The target was a Sel1 repeat family protein from Legionella, possibly a single domain of it. The site was a largely helical surface that mixed aromatic and aliphatic side chains with charged ones, bordered by short loops.

Target sequence: MSIKIHQKELKFANDKVIMNYPKGKEYTYKDSCSLDFILYAEELFYGERYQESFKYLSIFYQSSNGSGIPQFELGYMYSTGKGVPQNYKLAIDWYMKSCSSSNNASAQYNLGIMYMKGHGVLQNNTIAHALFNLASANGVEDAAKLRDAIANKMTREQIEKAQTLASNWLKKWPIDLSN

Starting binder, an antibody Fv: VH: QVQLVQSGAEVKKPGSSVKVSCKASGGSLSNSLVSWVRQAPGQGLEWMGWILVSYGKANYAQKFQGRVIITADESSNTAYMELNSLKSEDTAVYYCAKGNYVYPGEPLRPSRSALGIWGQGTMVTVSS VL: DIVLTQTPLSLPVSLGDQASISCRSSQSLLSSDGNTQLHWYLQKPGQSPKLLIYKVSNRASGVPDRFSGSGSGTDFTLKISRVEAEDLGVYFCSQRGPKFRTTFGAGTKLELK

In silico complex, binder last:
């Protein structure tokens, strides 16, 4: 419910957004790049005020600064149902954007889990393995454990395909994880 | 396993500047809030500021406002802290630190509050 | 900024003793979201600080059961049920509040009698 209201406010307000941050102050779409706006959105998310966080992170995403953090956080909320009704298909969409735009390791790991379990996508161990491999290269230590665990259910050919996918994704700019 | 590796020790004269680097290995800084904390010999910990790396936005403790510049370069996976107009009182070990990944079950998210990962520290000595 | 006052500043112990360290904040750390971002760090001689307890009472990975944290509002406590030699060092409480601004207590040195 709040998602639909928030998205309508963005489109309906002609780049104006009415905010209670600081209390009683209006912010425009242009203001979404301010440090105060970003900090408030991040405070809400990490303070687990997910419904409020969703509103502000969605506005911040519209600024299109290329950050994967708002995209990851939106994906997290949809995949868990925190602050919004759970929706795996939307979670996939947001995690994919985060993976592509900013090499977000948490998004890669969480997307890998979604492919491993078939949440919002057809289950696919090859894609899950490749995503865990990428997330591991970015320092999500548990990703390597999940990568190796699912490899036990995969053929040699599937593992080689997964390794090729991960390698090709690393070559794709700007999502090259090596930088 | 993410590690933060800092640049080596420096000896500086009063009035000069120092720039300490903090390079992440085994993981990306892009999703990180990187904090800088210093510790004078025999003293406690003092927060200097942080940077939200992917946003390129920094925030500073009031004591250091105007003297400290915190930056990051995503392409080199490195954060920097520069302290200007050095005084003997700035002799300290300088640390970078960041949150670790939080596992409240699955899926996971990075932490922005508790500092679970610390660099090894960089000794900066300011002497005439 | 929020001031954290640690007591005692020095805590001499014998091995096997219980130890208790207090951290008091200048204002409530209970946020409107019900979370309290009060953390404890241990710094052993010659080492970087290490996270011990996060969000009042949660042990960081690898931290033994003998460490526990408690408290709410303005008053917080770290307890060590049986001090071991590896526990010696300086303990800092820390908070991270609005805009992720951070403060530390002055530290408590846990040392042998």
């Amino acid at each position: 419910m709040s998602i639909k209201i928030h998205q309508k406010e963005l489109k309906f307000a002609n780049d104006k957004v009415i905010m209670n941050y600081p209390k009683g102050k209006e912010y425009t779409y242009k203001d979404s790049c301010s440090l105060d706006f970003i900090l408030y959105a991040e405070e809400l998310f990490y303070g687990e005020r997910y419904q409020e966080s969703f509103k502000y992170l969605s506005i911040f995403y519209q600024s299109s600064n290329g950050s994967g953090i708002p995209q990851f956080e939106l994906g997290y909320m949809y995949s868990t149902g925190k602050g919004v009704p759970q929706n795996y298909k939307l979670a996939i969409d947001w995690y994919m954007k985060s993976c592509s735009s900013s090499n977000n390791a948490s998004a890669q790991y969480n997307l890998g889990i979604m492919y491993m379990k078939g949440h919002g996508v057809l289950q696919n161990n090859t894609i899950a393995h490749a995503l865990f491999n990428l997330a591991s290269a970015n320092g999500v230590e548990d990703a390597a454990k999940l990568r190796d665990a699912i490899a036990n259910k995969m053929t040699r050919e599937q593992i080689e395909k997964a390794q090729t996918l991960a390698s090709n994704w690393l070559k794709k700019w700007p999502i090259d994880l090596s930088n | 396993q993410v590690q933060l590796v800092q640049s080596g020790a420096e000896v500086k004269k009063p009035g000069s500047s120092v720039k300490v680097s903090c390079k992440a290995s085994g993981g990306s800084l892009s999703n990180s809030l990187v904090s800088w904390v210093r510790q004078a010999p025999g003293q406690g910990l003092e927060w200097m500021g942080w940077i939200l790396v992917s946003y390129g936005k920094a925030n500073y403790a009031q004591k250091f406002q105007g003297r400290v510049i915190i930056t990051a370069d995503e392409s080199s996976n490195t954060a920097y802290m520069e302290l200007n107009s050095l005084k003997s009182e700035d002799t300290a070990v300088y640390y970078c630190a960041k949150g670790n990944y939080v596992y409240p079950g699955e899926p996971l998210r990075p932490s922005r509050s508790a500092l679970g990962i610390w660099g090894q520290g960089t000794m900066v000595t300011v002497s005439s | 900024d929020i001031v954290l006052t640690q007591t005692p500043l020095s805590l001499p112990v014998s091995l096997g003793d219980q130890a208790s360290i207090s951290c008091r904040s200048s204002q409530s750390l209970l946020s409107s979201d019900g979370n309290t971002q009060l953390h404890w760090y241990l710094q052993k001689p010659g080492q970087s600080p290490k996270l011990l307890i996060y969000k009042v009472s949660n042990r960081a990975s690898g931290v033994p059961d003998r460490f526990s944290g408690s408290g709410s509002g303005t008053d917080f406590t770290l307890k060590i049920s049986r001090v071991e030699a590896e526990d010696l060092g300086v303990y800092f409480c820390s908070q991270r509040g609005p805009k992720f601004r951070t403060t530390f207590g002055a530290g408590t040195k846990l040392e042998l009698k």

Residues are numbered sequentially along each chain, not by an antibody scheme. None of these binders was made or assayed, and all structures and binding effects were computed. Each variant was built on the best design so far, called the reference, and compared with it.

## Heavy-chain p.Tyr55Phe

Tyr55 in CDR-H2 lay against target Ile38, Glu42, Phe60, Ser67, Ile69 and Pro70, and hydrogen-bonded to Glu42. The variant came out behind in the prediction. It could not be placed reliably on the target. Phenylalanine lacks only the hydroxyl, suggesting that this polar group mattered.

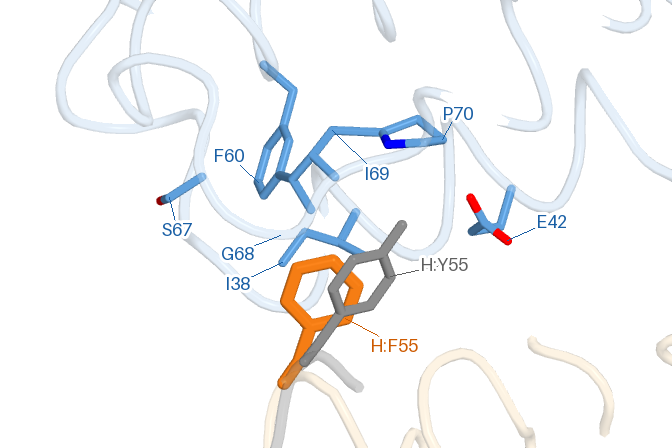
Heavy-chain p.Tyr55Phe near target Ile38, Glu42 and Phe60, with the old side chain gray, the new one orange and target residues blue. Dashes in these pictures mark polar contacts in a single prediction; a bond that most other predictions lack is treated as absent in the text.

## Heavy-chain p.Tyr55Arg

Arginine replaced the same tyrosine, with its ring packing and bond to target Glu42. This edit was predicted to impair binding. The pose was again uncertain. Arginine could in principle pair with glutamate, but the position probably needed ring and hydroxyl together, so Tyr55 stayed.

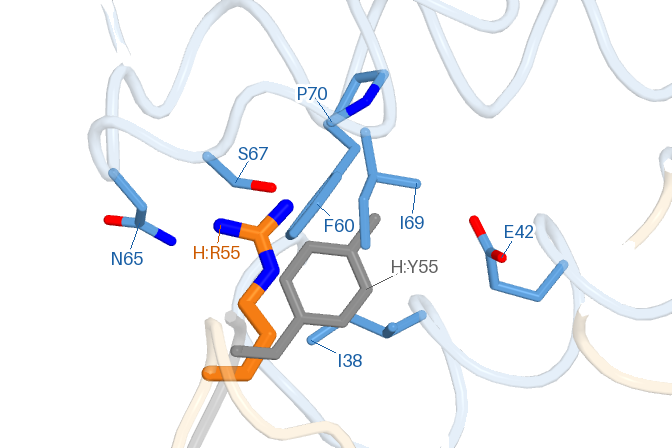
Heavy-chain p.Tyr55Arg, overlaid on the reference pose, near target Ile38, Glu42 and Phe60.

## Heavy-chain p.Pro110Gly

Pro110 in CDR-H3 rested on target Phe72. Its replacement was computed to be unfavorable and was dropped. No dependable pose emerged. Glycine may have cost both the nonpolar contact and the rigidity that proline gives a loop.

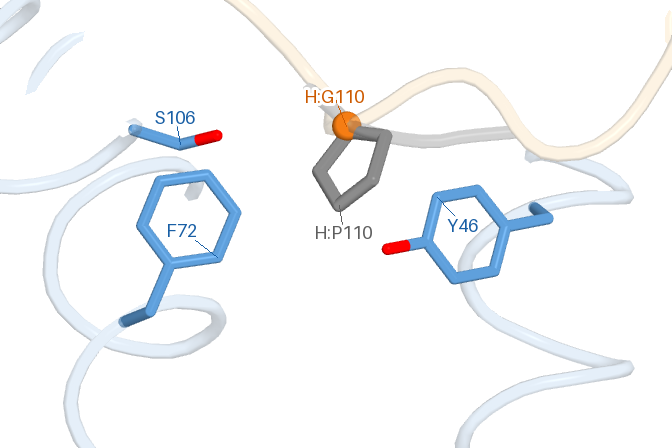
Heavy-chain p.Pro110Gly near target Tyr46, Phe72 and Ser106.

## Light-chain p.Asp33Gly

Asp33 in CDR-L1 touched target Arg49 without forming a salt bridge. The edit was predicted to improve binding, and the variant became the reference. Gly33 only grazed target Gly47, so contacts did not explain the gain. A more flexible loop, or less negative charge near target Glu48, may have helped.

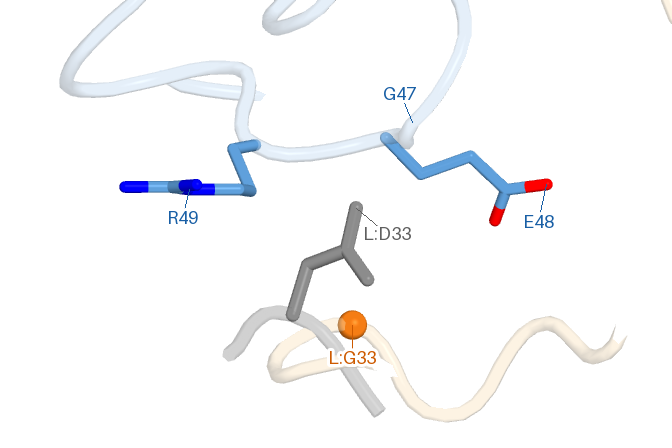
Light-chain p.Asp33Gly near target Gly47, Glu48 and Arg49.

## Light-chain p.Gly33Leu + p.Phe100Asn

Gly33 skimmed target Gly47, while Phe100 in CDR-L3 lay across target Leu39, Glu42, Glu43 and Tyr46. The pair was predicted to be severely damaging and was discarded. The binder had no credible placement. Crowding by leucine or loss of the aromatic ring could have been responsible.

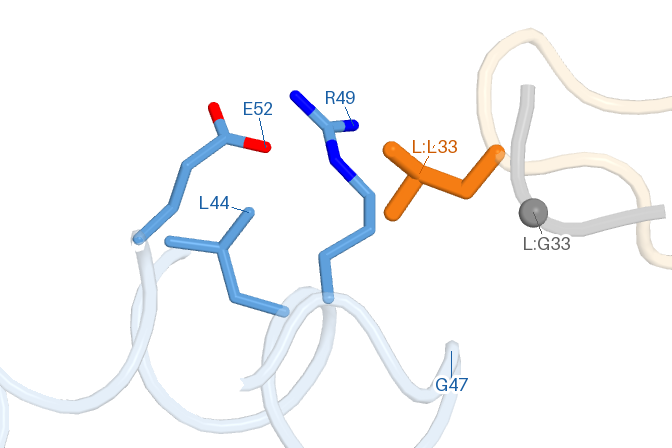
Light-chain p.Gly33Leu, overlaid on the reference pose, near target Gly47 and Arg49.

## Heavy-chain p.Gly105Ser

Gly105 in CDR-H3 hydrogen-bonded through its backbone to target Tyr109. The variant came out far behind in the prediction. Ser105 lost that bond and scarcely reached the tyrosine. Elsewhere in the heavy chain, Arg109 left target Phe45, while Pro110 and Val102 gained contacts. The loop may have relied on a backbone shape that glycine adopts most easily.

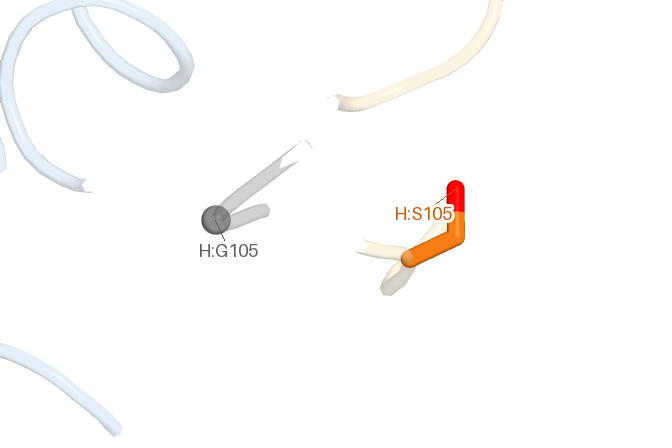
Heavy-chain p.Gly105Ser, with the old binder overlaid on the new pose and no target residue near enough to draw.

## Heavy-chain p.Lys57Leu + p.Ala58Tyr

In CDR-H2, Lys57 leaned on target Leu35 and Ile38, and Ala58 brushed Leu35. The pair was predicted to be tolerated, with no clear gain, and was not kept. Leu57 preserved the lysine's contacts, which were probably nonpolar. Tyr58 reached target Lys4 and His6 and made a backbone hydrogen bond with Lys4, but the added contact brought no net benefit.

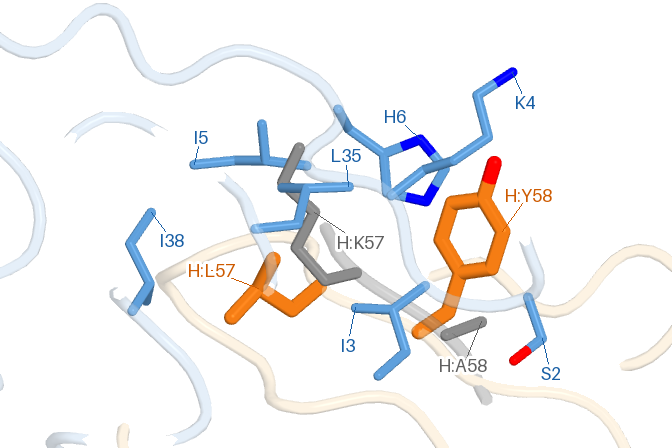
Heavy-chain p.Lys57Leu + p.Ala58Tyr near target Lys4, His6, Leu35 and Ile38.

## Heavy-chain p.Glu106Tyr

Glu106 in CDR-H3 made only glancing contact with target Tyr109, Asn110 and Ile113. Tyrosine here was predicted to diminish binding sharply. The complex had no trustworthy pose. The sparse contacts did not account for this, though the ring may have been too bulky, or the acid useful near target Lys117.

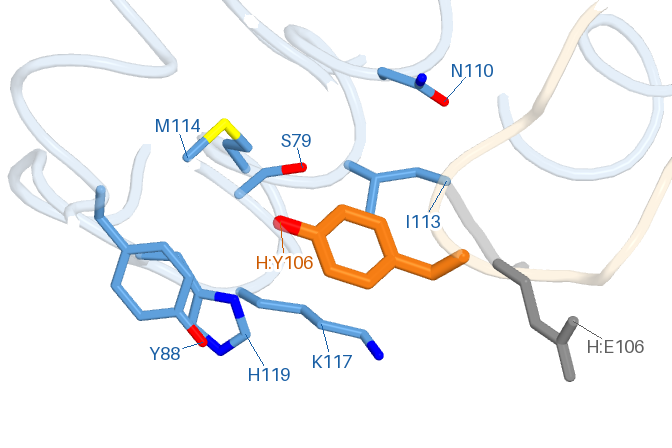
Heavy-chain p.Glu106Tyr near target Asn110, Ile113 and Lys117.

## Heavy-chain p.Ala58Ser

Ala58 sat at the edge of the interface, just reaching target Leu35. The variant came out level in the prediction, leaving the reference unchanged. Ser58 had no persistent target contact. With the earlier tyrosine result, this suggested a permissive position.

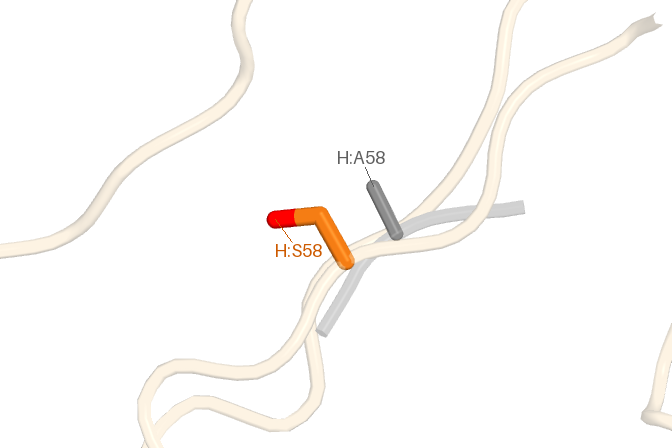
Heavy-chain p.Ala58Ser, with no target residue near enough to draw.

## Light-chain p.Phe100His

Phe100 covered target Leu39, Glu42, Glu43 and Tyr46. Histidine was computed to be highly unfavorable. No convincing binding pose remained. Its smaller, more polar ring was probably a poor substitute against the leucine and tyrosine.

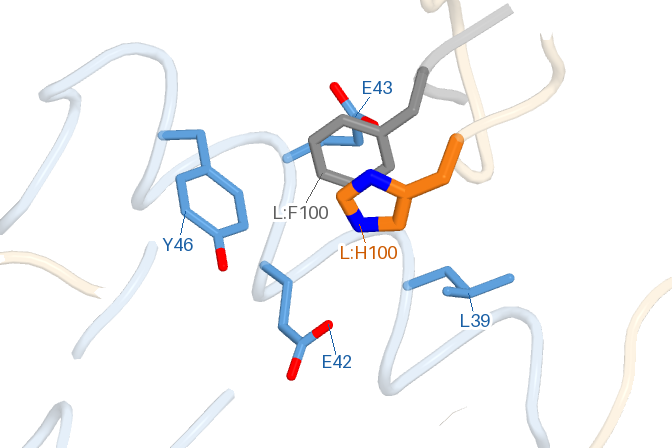
Light-chain p.Phe100His near target Leu39, Glu42, Glu43 and Tyr46.

## Light-chain p.Phe100Glu

Glutamate replaced the same phenylalanine on its patch of four target residues. The edit was predicted to impair binding greatly. The pose could not be established. Target Glu42 and Glu43 may have repelled the acid, but every replacement tried here was more polar, pointing to lost hydrophobic packing as a shared cause.

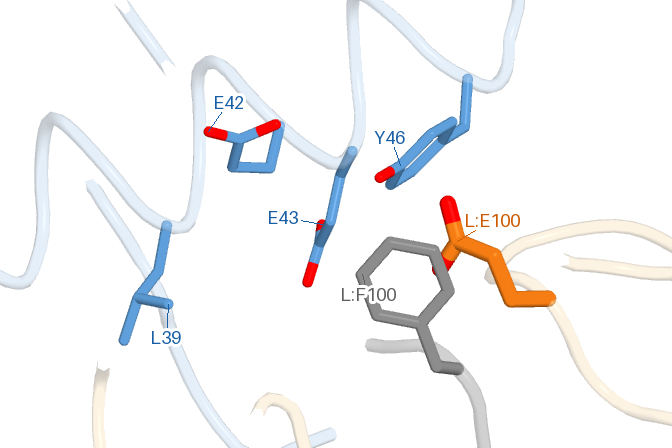
Light-chain p.Phe100Glu near target Leu39, Glu42, Glu43 and Tyr46.

## Heavy-chain p.Tyr101Val + p.Pro107Phe

In CDR-H3, Tyr101 contacted target Val140, and Pro107 contacted target Tyr76 and Thr80. The pair was predicted to be advantageous, and both edits entered the reference.

Val101 only brushed target Ser106, whereas Phe107 spread across target Tyr76, Ser79, Thr80, Asn110, Ile113 and Met114. Heavy-chain Glu106 gained a salt bridge to target Lys117, and heavy-chain Tyr103 a hydrogen bond to target Asp142. The larger ring plausibly filled a partly hydrophobic hollow, although neither edit was tried alone.

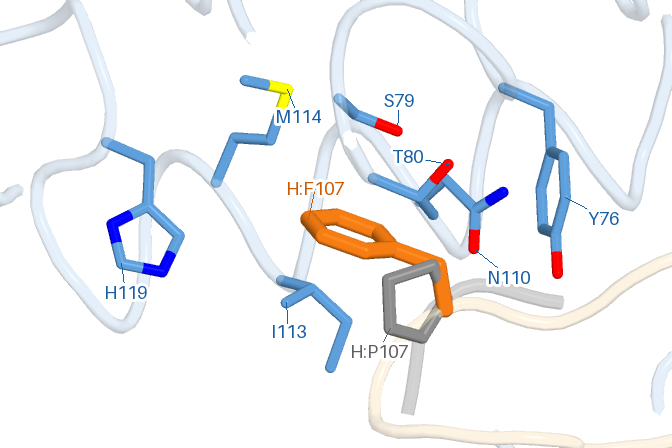
Heavy-chain p.Pro107Phe near target Tyr76, Thr80, Ile113 and Met114.

## Heavy-chain p.Arg112Leu + light-chain p.Ser32Gln

Arg112 in CDR-H3 formed a salt bridge with target Glu42 and lay against target Tyr46. Ser32 in CDR-L1 hydrogen-bonded to target Arg49. The combination was computed to be about neutral and was not carried forward.

Leu112 kept the tyrosine contact but lost the bridge. Gln32 kept its hydrogen bond and added packing, while light-chain Asn35 bonded to the backbone of target Tyr46. Gains and losses may have cancelled.

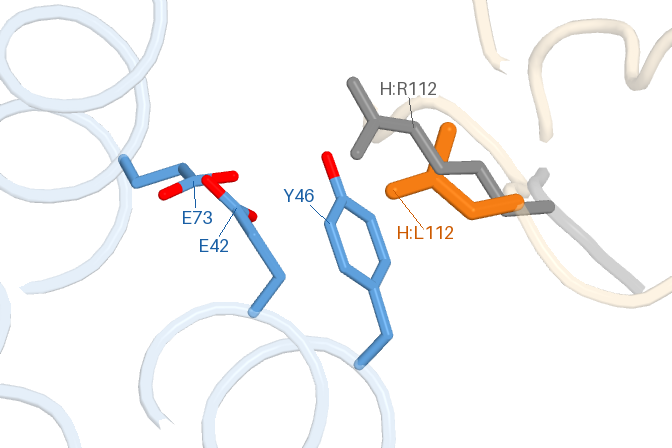
Heavy-chain p.Arg112Leu near target Glu42, Tyr46 and Glu73.

## Heavy-chain p.Pro104Asp

Pro104 in CDR-H3 had only a faint contact with target Tyr76. The edit was predicted to boost binding substantially, making this variant the reference. Asp104 formed a salt bridge with target Lys82, and light-chain Asn35 gained a hydrogen bond to target Glu48. The new charge pair probably outweighed the packing lost between heavy-chain Phe107 and target Tyr76, and between heavy-chain Leu108 and target Val140.

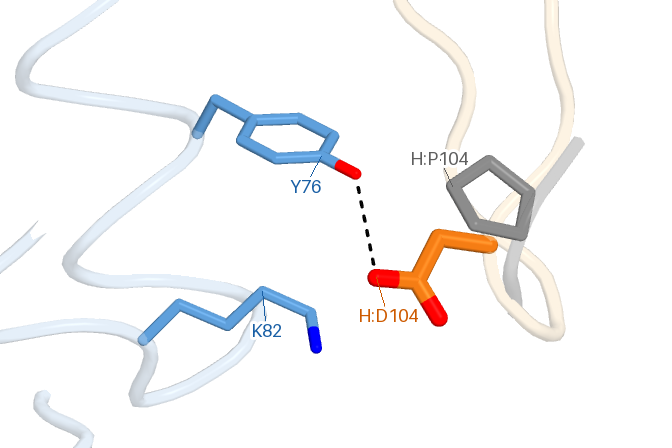
Heavy-chain p.Pro104Asp near target Tyr76 and Lys82.

## Heavy-chain p.Phe107Pro + p.Arg109Met

Phe107 contacted target Ser79, Thr80, Tyr88, Asn110, Ile113 and Met114. Arg109, also in CDR-H3, ran along target Phe45, Tyr46, Phe72 and Tyr76 and formed a salt bridge with target Glu48. The variant fell far behind in the prediction and was set aside.

Pro107 reached only target Tyr76 and Thr80. Met109 retained most of the aromatic contacts but lost the bridge, and heavy-chain Asp104 parted from target Lys82. Reduced packing and lost charge pairs probably both contributed, though the edits could not be separated.

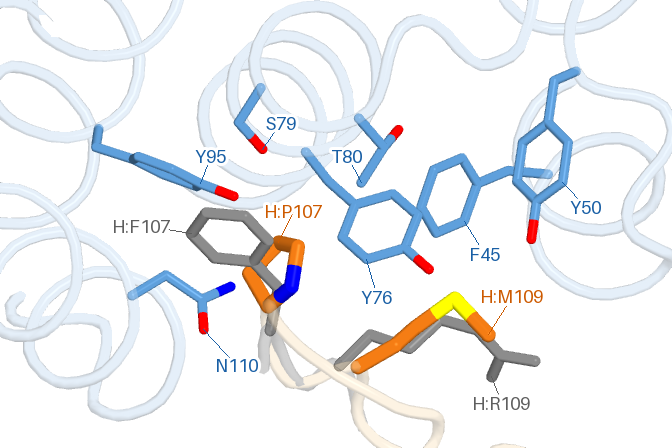
Heavy-chain p.Phe107Pro + p.Arg109Met near target Phe45, Tyr76 and Thr80.

## The resulting design

The best design carried heavy-chain p.Tyr101Val + p.Pro104Asp + p.Pro107Phe and light-chain p.Asp33Gly. It came out far ahead of the starting binder in the prediction, with a confidently modelled interface.

Final sequence: VH: QVQLVQSGAEVKKPGSSVKVSCKASGGSLSNSLVSWVRQAPGQGLEWMGWILVSYGKANYAQKFQGRVIITADESSNTAYMELNSLKSEDTAVYYCAKGNVVYDGEFLRPSRSALGIWGQGTMVTVSS VL: DIVLTQTPLSLPVSLGDQASISCRSSQSLLSSGGNTQLHWYLQKPGQSPKLLIYKVSNRASGVPDRFSGSGSGTDFTLKISRVEAEDLGVYFCSQRGPKFRTTFGAGTKLELK

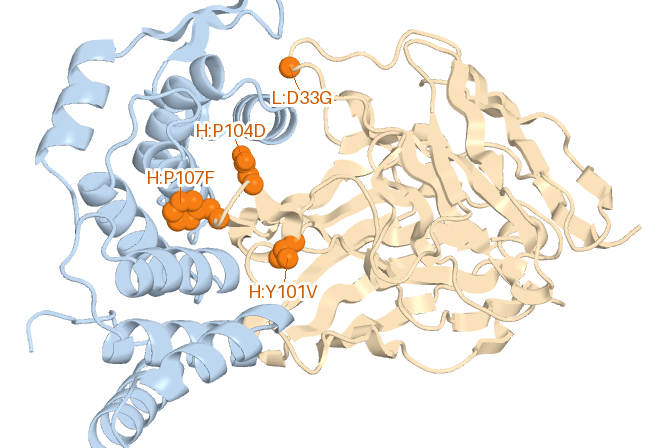
The whole final complex, with the target pale blue, the binder pale orange and side chains differing from the start as orange spheres.

## What the target wants

The predictions favored an interface centered on CDR-H3, with charge pairs around nonpolar packing. The clearest gain from a single edit came from an acid at heavy-chain 104, facing target Lys82. Favored designs also paired heavy-chain Glu106 with target Lys117 and heavy-chain Arg109 with target Glu48. They placed a large ring at heavy-chain 107 against target Ile113 and Met114, though the evidence for positions 107 and 109 came from paired edits.

On the other side of the site, the predictions favored tyrosine at heavy-chain 55, by target Ile38 and Phe60, and phenylalanine at light-chain 100, by target Tyr46. Glycine at heavy-chain 105 and light-chain 33 and proline at heavy-chain 110 were preferred, possibly for loop shape, while heavy-chain 57 and 58 appeared flexible in their requirements. The predictions argued against polar replacements at light-chain 100, tyrosine at heavy-chain 106, and giving up either the ring or the hydroxyl at heavy-chain 55.